Mutating a nanobody against a DUF3010 protein

The target is a DUF3010 domain-containing protein from Gammaproteobacteria.

Target sequence: MKICAVELRSNEAVICLLSKSNGLFDIPECRAQKFIMQDSLNNEEMKKFQQTFQKLLNDYNVDRVVIRTRETRGKFAGSAVGFKLEAALQLIDGVEVDFMTNQEIKERLKRNPLGIEFRATGLRQFQEAAFMTGYAYLSK

Starting nanobody, numbered sequentially along the chain: QVQLVESGGGLVQPRGSLRLSCAASGFTFSNYYMSWYRQAPGKEREMVSTISSSGGRINYSDSVKGRFTISRDNAKNTVYLHMNSLKPEDTAVYYCNALLNPDLPWGQGTQVTVSS

Co-folded model of the target and the binder:
């Protein structure tokens, strides 16, 4: 199974591809590390975000998108732009979107520690939360 | 059965060079991120270097950066570690494995000894 793990933060969708096949993990090559929304009130920018993301999923044969959840209300609620990007991802035809809560991620990482320093992955520092979301999802 | 066979170790003087090889079988080697680890007596195993399936992403630990070079040959199912400017601190048994997959059977490793 190849997944695209997503952390939505501020006006950005930070991504990391991960796969697990026959019990073996891998970090597939990927041309993109994040997508930035400049103006979410611009209809063409929202459409381009969705189309660009869909093309990435198709080009890399991604089976599933996994999004780290955020609170919808309260002091620590996720940004409004982030929820607009989340909805755009959910509406992409031909790919399933699953969610991981912070609690689920923590519980799975406790049972399945990473076992290496994150920097050993060669990913960018800002991708760590997306990576840990995907690793936890595949660890079950 | 997955099998990883390390070779190329030996006794070498400081500032010397060695080339390690790891031959892999029992899985589709060309699809996986590969890594070199080392373990000195009485110490925990540590990551030395990593290389992506295509070779496009490479990482080194700070202790070896600039001195070691990782490479791979997917046609031969082999990952290499070219070690230059060797120091006594590099003395260890060297192992390869697929990154994030410590449950794969480890090989015997290959001993590298850097004598003063």

All structures and outcomes here are computed predictions, untested by experiment.

The first variant mutates the nanobody's Phe27 to Arg in CDR1, Gly56 to Lys in CDR2 and Leu100 to Phe in CDR3, and predicted binding is reduced. Originally, Phe27 rests against target Leu24, Gly56 grazes target Glu29, and Leu100 nestles among target Phe25, Ile27, Ile116 and Phe131. The variant cannot be placed reliably on the target. A rigid ring may crowd that hydrophobic cluster, but no mutation can be blamed individually.

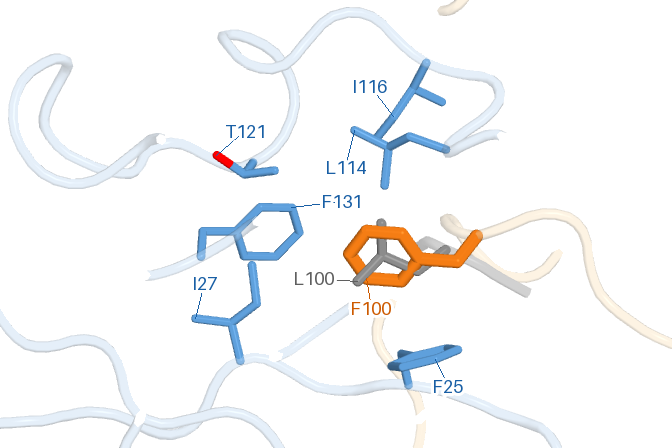
Leu100 to Phe near target Phe25, Ile27, Ile116 and Phe131, with the old side chain gray, the new one orange and target residues blue. These views use one predicted model apiece and draw its polar contacts as dashes; the text follows the consensus of the predictions, so the two can differ.

Mutating Asn59 to Asp in CDR2 is predicted to destabilize the complex severely. Asn59 hydrogen bonds to the backbone of target Arg119, while the variant has no dependable binding mode. Aspartate is nearly the same size, so a negative charge close to target backbone carbonyls may be the difficulty.

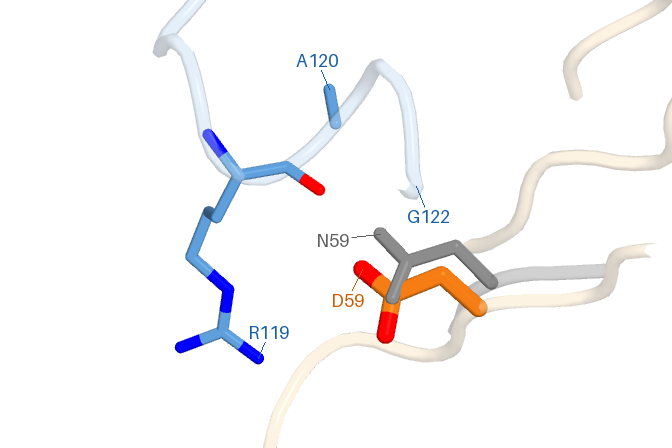
Asn59 to Asp beside target Arg119, Ala120 and Gly122.

The next variant combines Tyr33 to Lys in CDR1, Asn59 to Thr in CDR2 and Leu99 to Lys in CDR3, and is predicted to be strongly deleterious. Tyr33 lies against target Ile27 and hydrogen bonds to Asp26 and Thr121, while Leu99 meets target Ile116. Lysines may be costly to bury on these nonpolar surfaces, though the modelled complex is too uncertain to tell.

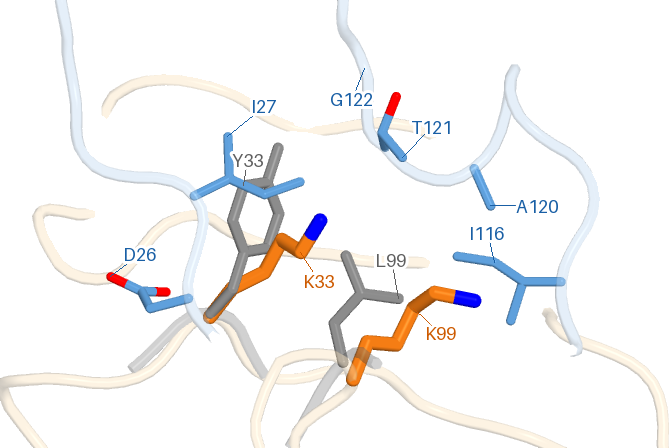
Tyr33 to Lys and Leu99 to Lys, overlaid on the earlier pose, near target Asp26, Ile27, Ile116 and Thr121.

Changing Asn59 to Gln is predicted to boost binding. The residue trades its hydrogen bond to target Arg119 for packing against Gly122, and nanobody Thr50 gains packing against target Ala120. That hydrogen bond therefore appears dispensable, and a longer neutral amide may fit this surface better. This variant becomes the running best.

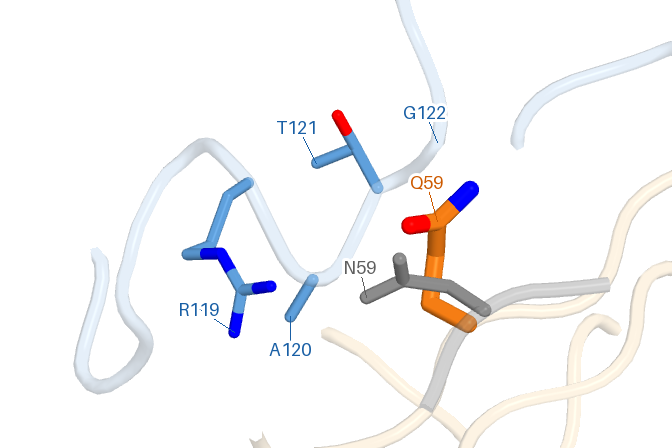
Asn59 to Gln alongside target Arg119 through Gly122.

With Gly56 to Arg in CDR2, predicted binding is essentially unchanged. Like glycine, the arginine only brushes target Glu29, so their opposite charges produce no salt bridge in this variant. The running best keeps Gly56.

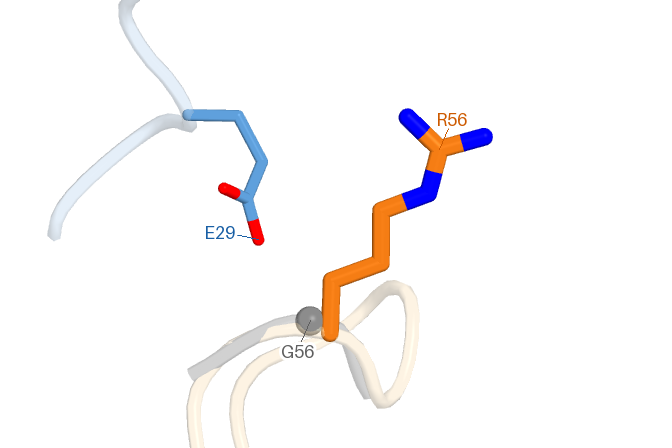
Gly56 to Arg near target Glu29.

Mutating Leu100 to Ser in CDR3 is predicted to diminish binding. Serine touches target Leu24 and leaves the cluster of Phe25, Ile27, Ile116 and Phe131. Nanobody Tyr33 and Ser53 gain hydrogen bonds, while Tyr32 and Arg57 lose packing. The new polar contacts apparently cannot make up for burying a leucine.

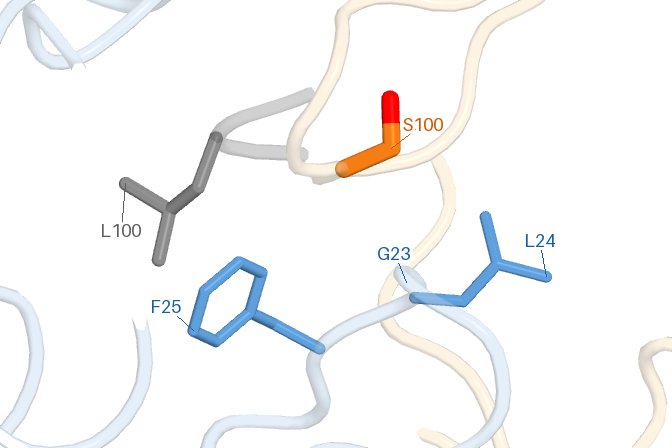
Leu100 to Ser near target Gly23, Leu24 and Phe25, with the earlier nanobody overlaid on the new pose.

Leu104 to Lys, also in CDR3, is predicted to destabilize the complex greatly. Leu104 joins nanobody Phe27, Tyr32 and Asn101 around target Leu24. No trustworthy placement emerges with lysine, plausibly because its charge suits this largely nonpolar enclosure poorly.

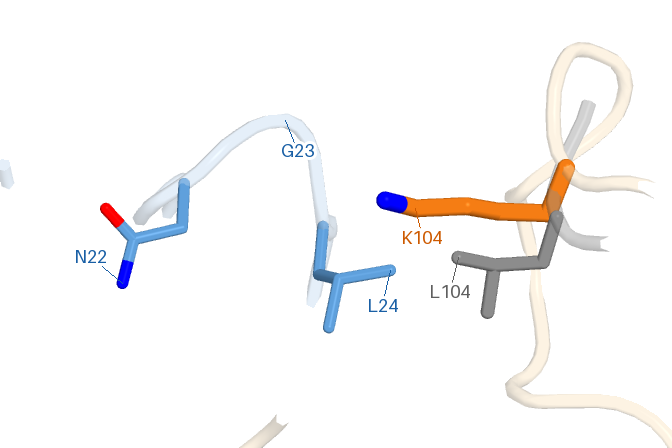
Leu104 to Lys beside target Asn22, Gly23 and Leu24.

In CDR2, Ser54 to Tyr is predicted to be beneficial. Serine hydrogen bonds to target Glu29 through its hydroxyl, whereas tyrosine packs against Glu29 and bonds to it through the backbone. The backbones of nanobody Gly55 and Gly56 join in, suggesting that the loop now cradles the carboxylate with its amide groups. Tyr54 joins Gln59 in the running best.

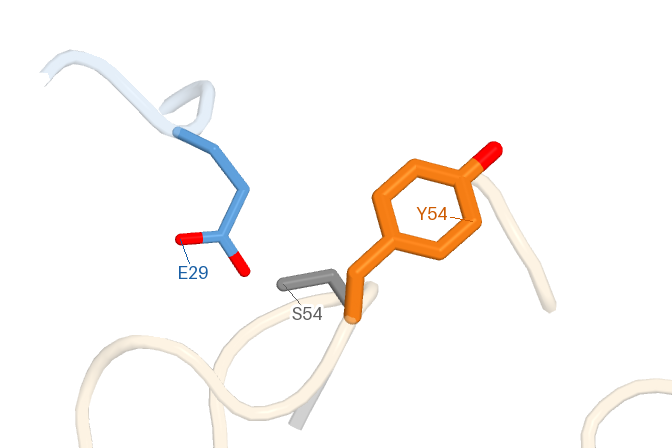
Ser54 to Tyr next to target Glu29.

Predicted binding is reduced by Tyr32 to Met in CDR1. The tyrosine spans target Leu24, Phe25 and Asp26, but methionine reaches only Leu24. A broad, flat ring probably covers this strand better than a narrow, flexible chain.

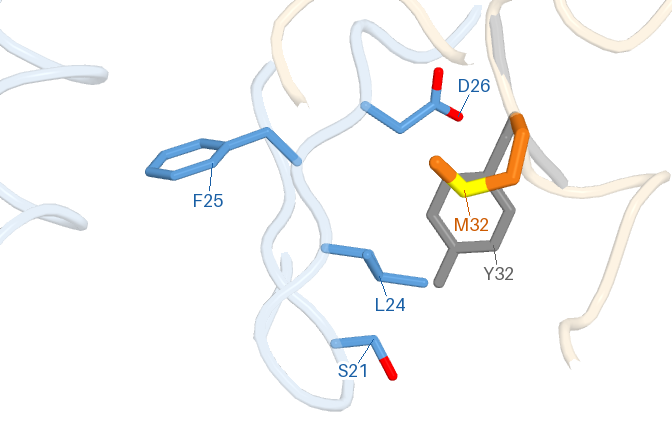
Tyr32 to Met near target Ser21, Leu24, Phe25 and Asp26.

Together, Tyr33 to Ser in CDR1, Gly56 to Arg in CDR2 and Pro102 to Thr in CDR3 are predicted to boost binding greatly. Ser33 gives up tyrosine's contacts with target Ile27 and Thr121, keeps its backbone hydrogen bond to Asp26 and adds one from its hydroxyl. Arg56 keeps the backbone bond to target Glu29 and adds packing and a salt bridge. Thr102 skims target Gly115 and Ile116, where proline made no consistent contact.

Nearby, nanobody Ser52 gains packing against Glu29, and Arg57 now lies against target Ile27 and bonds to its backbone. Removing the tyrosine ring may let CDR2 settle closer, which could explain why Arg56 forms a salt bridge that it lacked earlier. The individual contributions are unresolved, and all three mutations enter the running best.

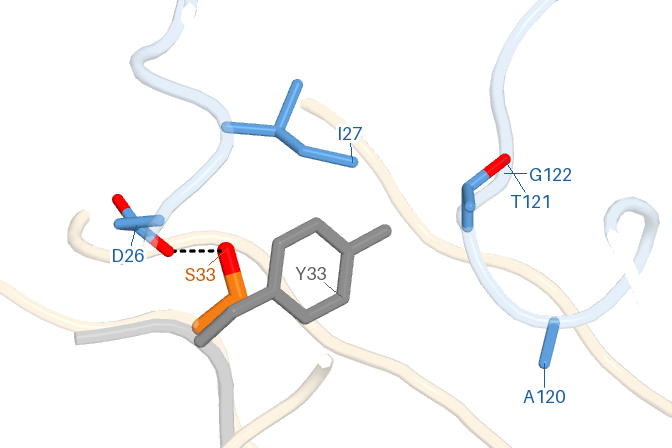
Tyr33 to Ser among target Asp26, Ile27, Ala120, Thr121 and Gly122.

Changing Arg56 to Asn is predicted to be highly deleterious. Asparagine still hydrogen bonds to target Glu29, but the salt bridge and packing disappear, as do the backbone bonds from nanobody Tyr54 and Gly55 and the packing from Ser52. Framework Tyr37 gains a contact with target Ile116. In this setting, arginine seems to hold the whole loop around the glutamate.

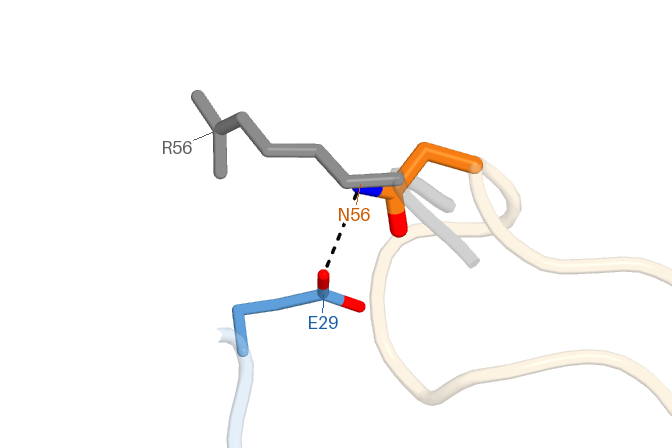
Arg56 to Asn beside target Glu29.

A variant carrying Tyr32 to Thr in CDR1, Thr50 to Phe in CDR2 and Leu100 to Met in CDR3 has sharply reduced predicted binding. It removes the ring that covers the target strand, the hydroxyl that bonds to the backbone of target Ala120, and the branched side chain in the hydrophobic cluster. Its position on the target is uncertain, and any of these losses could matter.

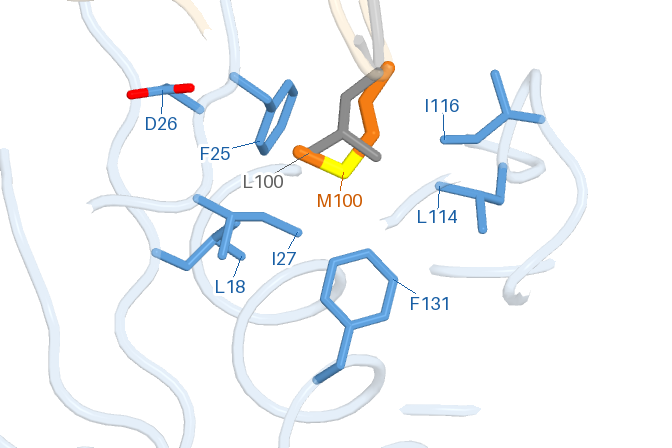
Leu100 to Met near target Phe25, Ile27, Ile116 and Phe131.

Ser52 to Lys in CDR2 is predicted to diminish binding steeply. Ser52 sits against target Glu29 and hydrogen bonds to it. Although lysine offers a complementary charge, no convincing complex results, perhaps because this spot has room only for a short side chain.

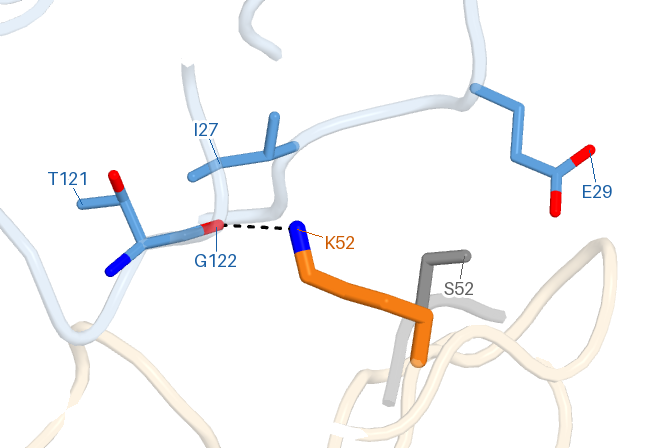
Ser52 to Lys near target Ile27, Glu29, Thr121 and Gly122.

Mutating Arg57 to Leu in CDR2 is predicted to destabilize the complex strongly. Arg57 links separate target segments, hydrogen bonding to the backbones of Ile27 and Thr121 while lying against Ile27, Gly122 and Leu123. Leucine has neither the reach nor the side-chain donors, which may be why the variant finds no well-defined placement.

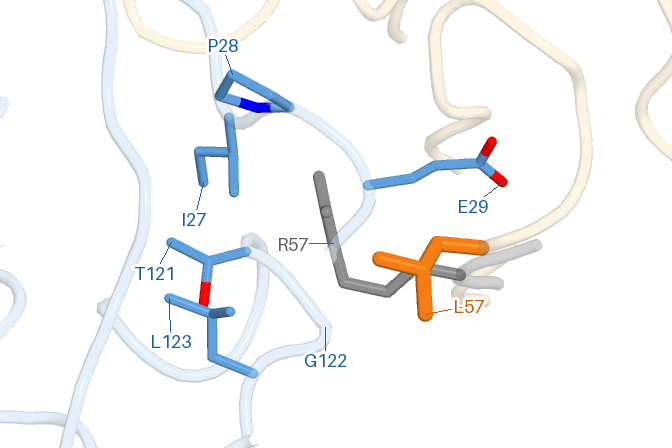
Arg57 to Leu among target Ile27, Pro28, Glu29, Thr121, Gly122 and Leu123.

Mutating Ser33 to Tyr, Arg56 to Gly and Gln59 to Asn restores the starting residues at those positions, and predicted binding is greatly reduced. This removes the side chains that hydrogen bond to target Asp26, pair with Glu29 and rest on Gly122. The resulting structure is unreliable, but the outcome suggests that Tyr54 and Thr102 are not sufficient without this group.

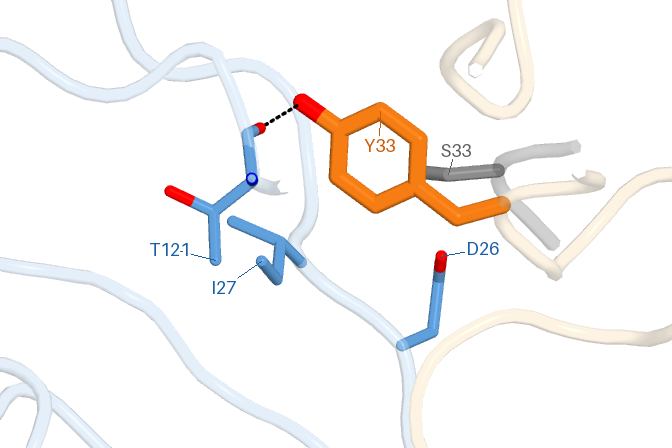
Ser33 to Tyr near target Asp26, Ile27 and Thr121.

The best design overall carries Tyr33 to Ser, Ser54 to Tyr, Gly56 to Arg, Asn59 to Gln and Pro102 to Thr. Its predicted binding is greatly improved over the start, and its interface is modelled with confidence.

Final sequence: QVQLVESGGGLVQPRGSLRLSCAASGFTFSNYSMSWYRQAPGKEREMVSTISSYGRRIQYSDSVKGRFTISRDNAKNTVYLHMNSLKPEDTAVYYCNALLNTDLPWGQGTQVTVSS

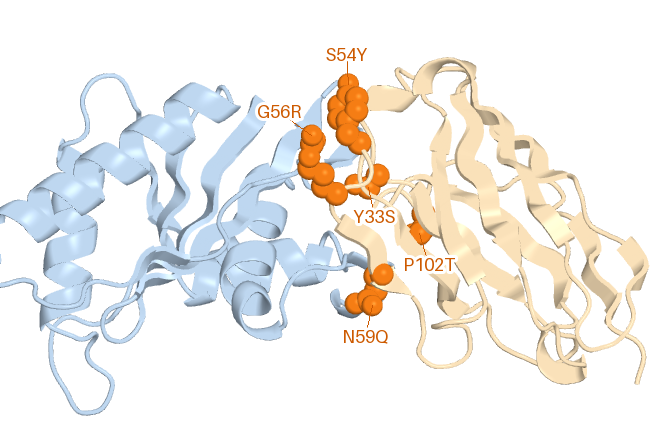
The final complex, with the target pale blue, the nanobody pale orange and the mutated side chains as orange spheres.

The predictions favor a binder that covers this target's nonpolar patches with well-fitted hydrophobic side chains. Leu100 occupies the cluster of target Phe25, Ile27, Ile116 and Phe131, Leu104 meets target Leu24, and an aromatic ring at binder position 32 spans the strand from Leu24 to Asp26. Nanobody Phe27 and Leu99 extend this packing, though neither is mutated alone.

In CDR2, the predictions favor a loop wrapped around target Glu29, with a small polar residue at 52, tyrosine at 54 and arginine at 56, the last in the company of Ser33 and Thr102. They also favor Arg57 bridging the backbones of target Ile27 and Thr121, and a neutral Gln59 against target Gly122. They argue against lysine at binder positions 52 and 104, aspartate at 59, and giving up the ring at 32, the hydrophobic bulk at 100 or either CDR2 arginine once it engages the target.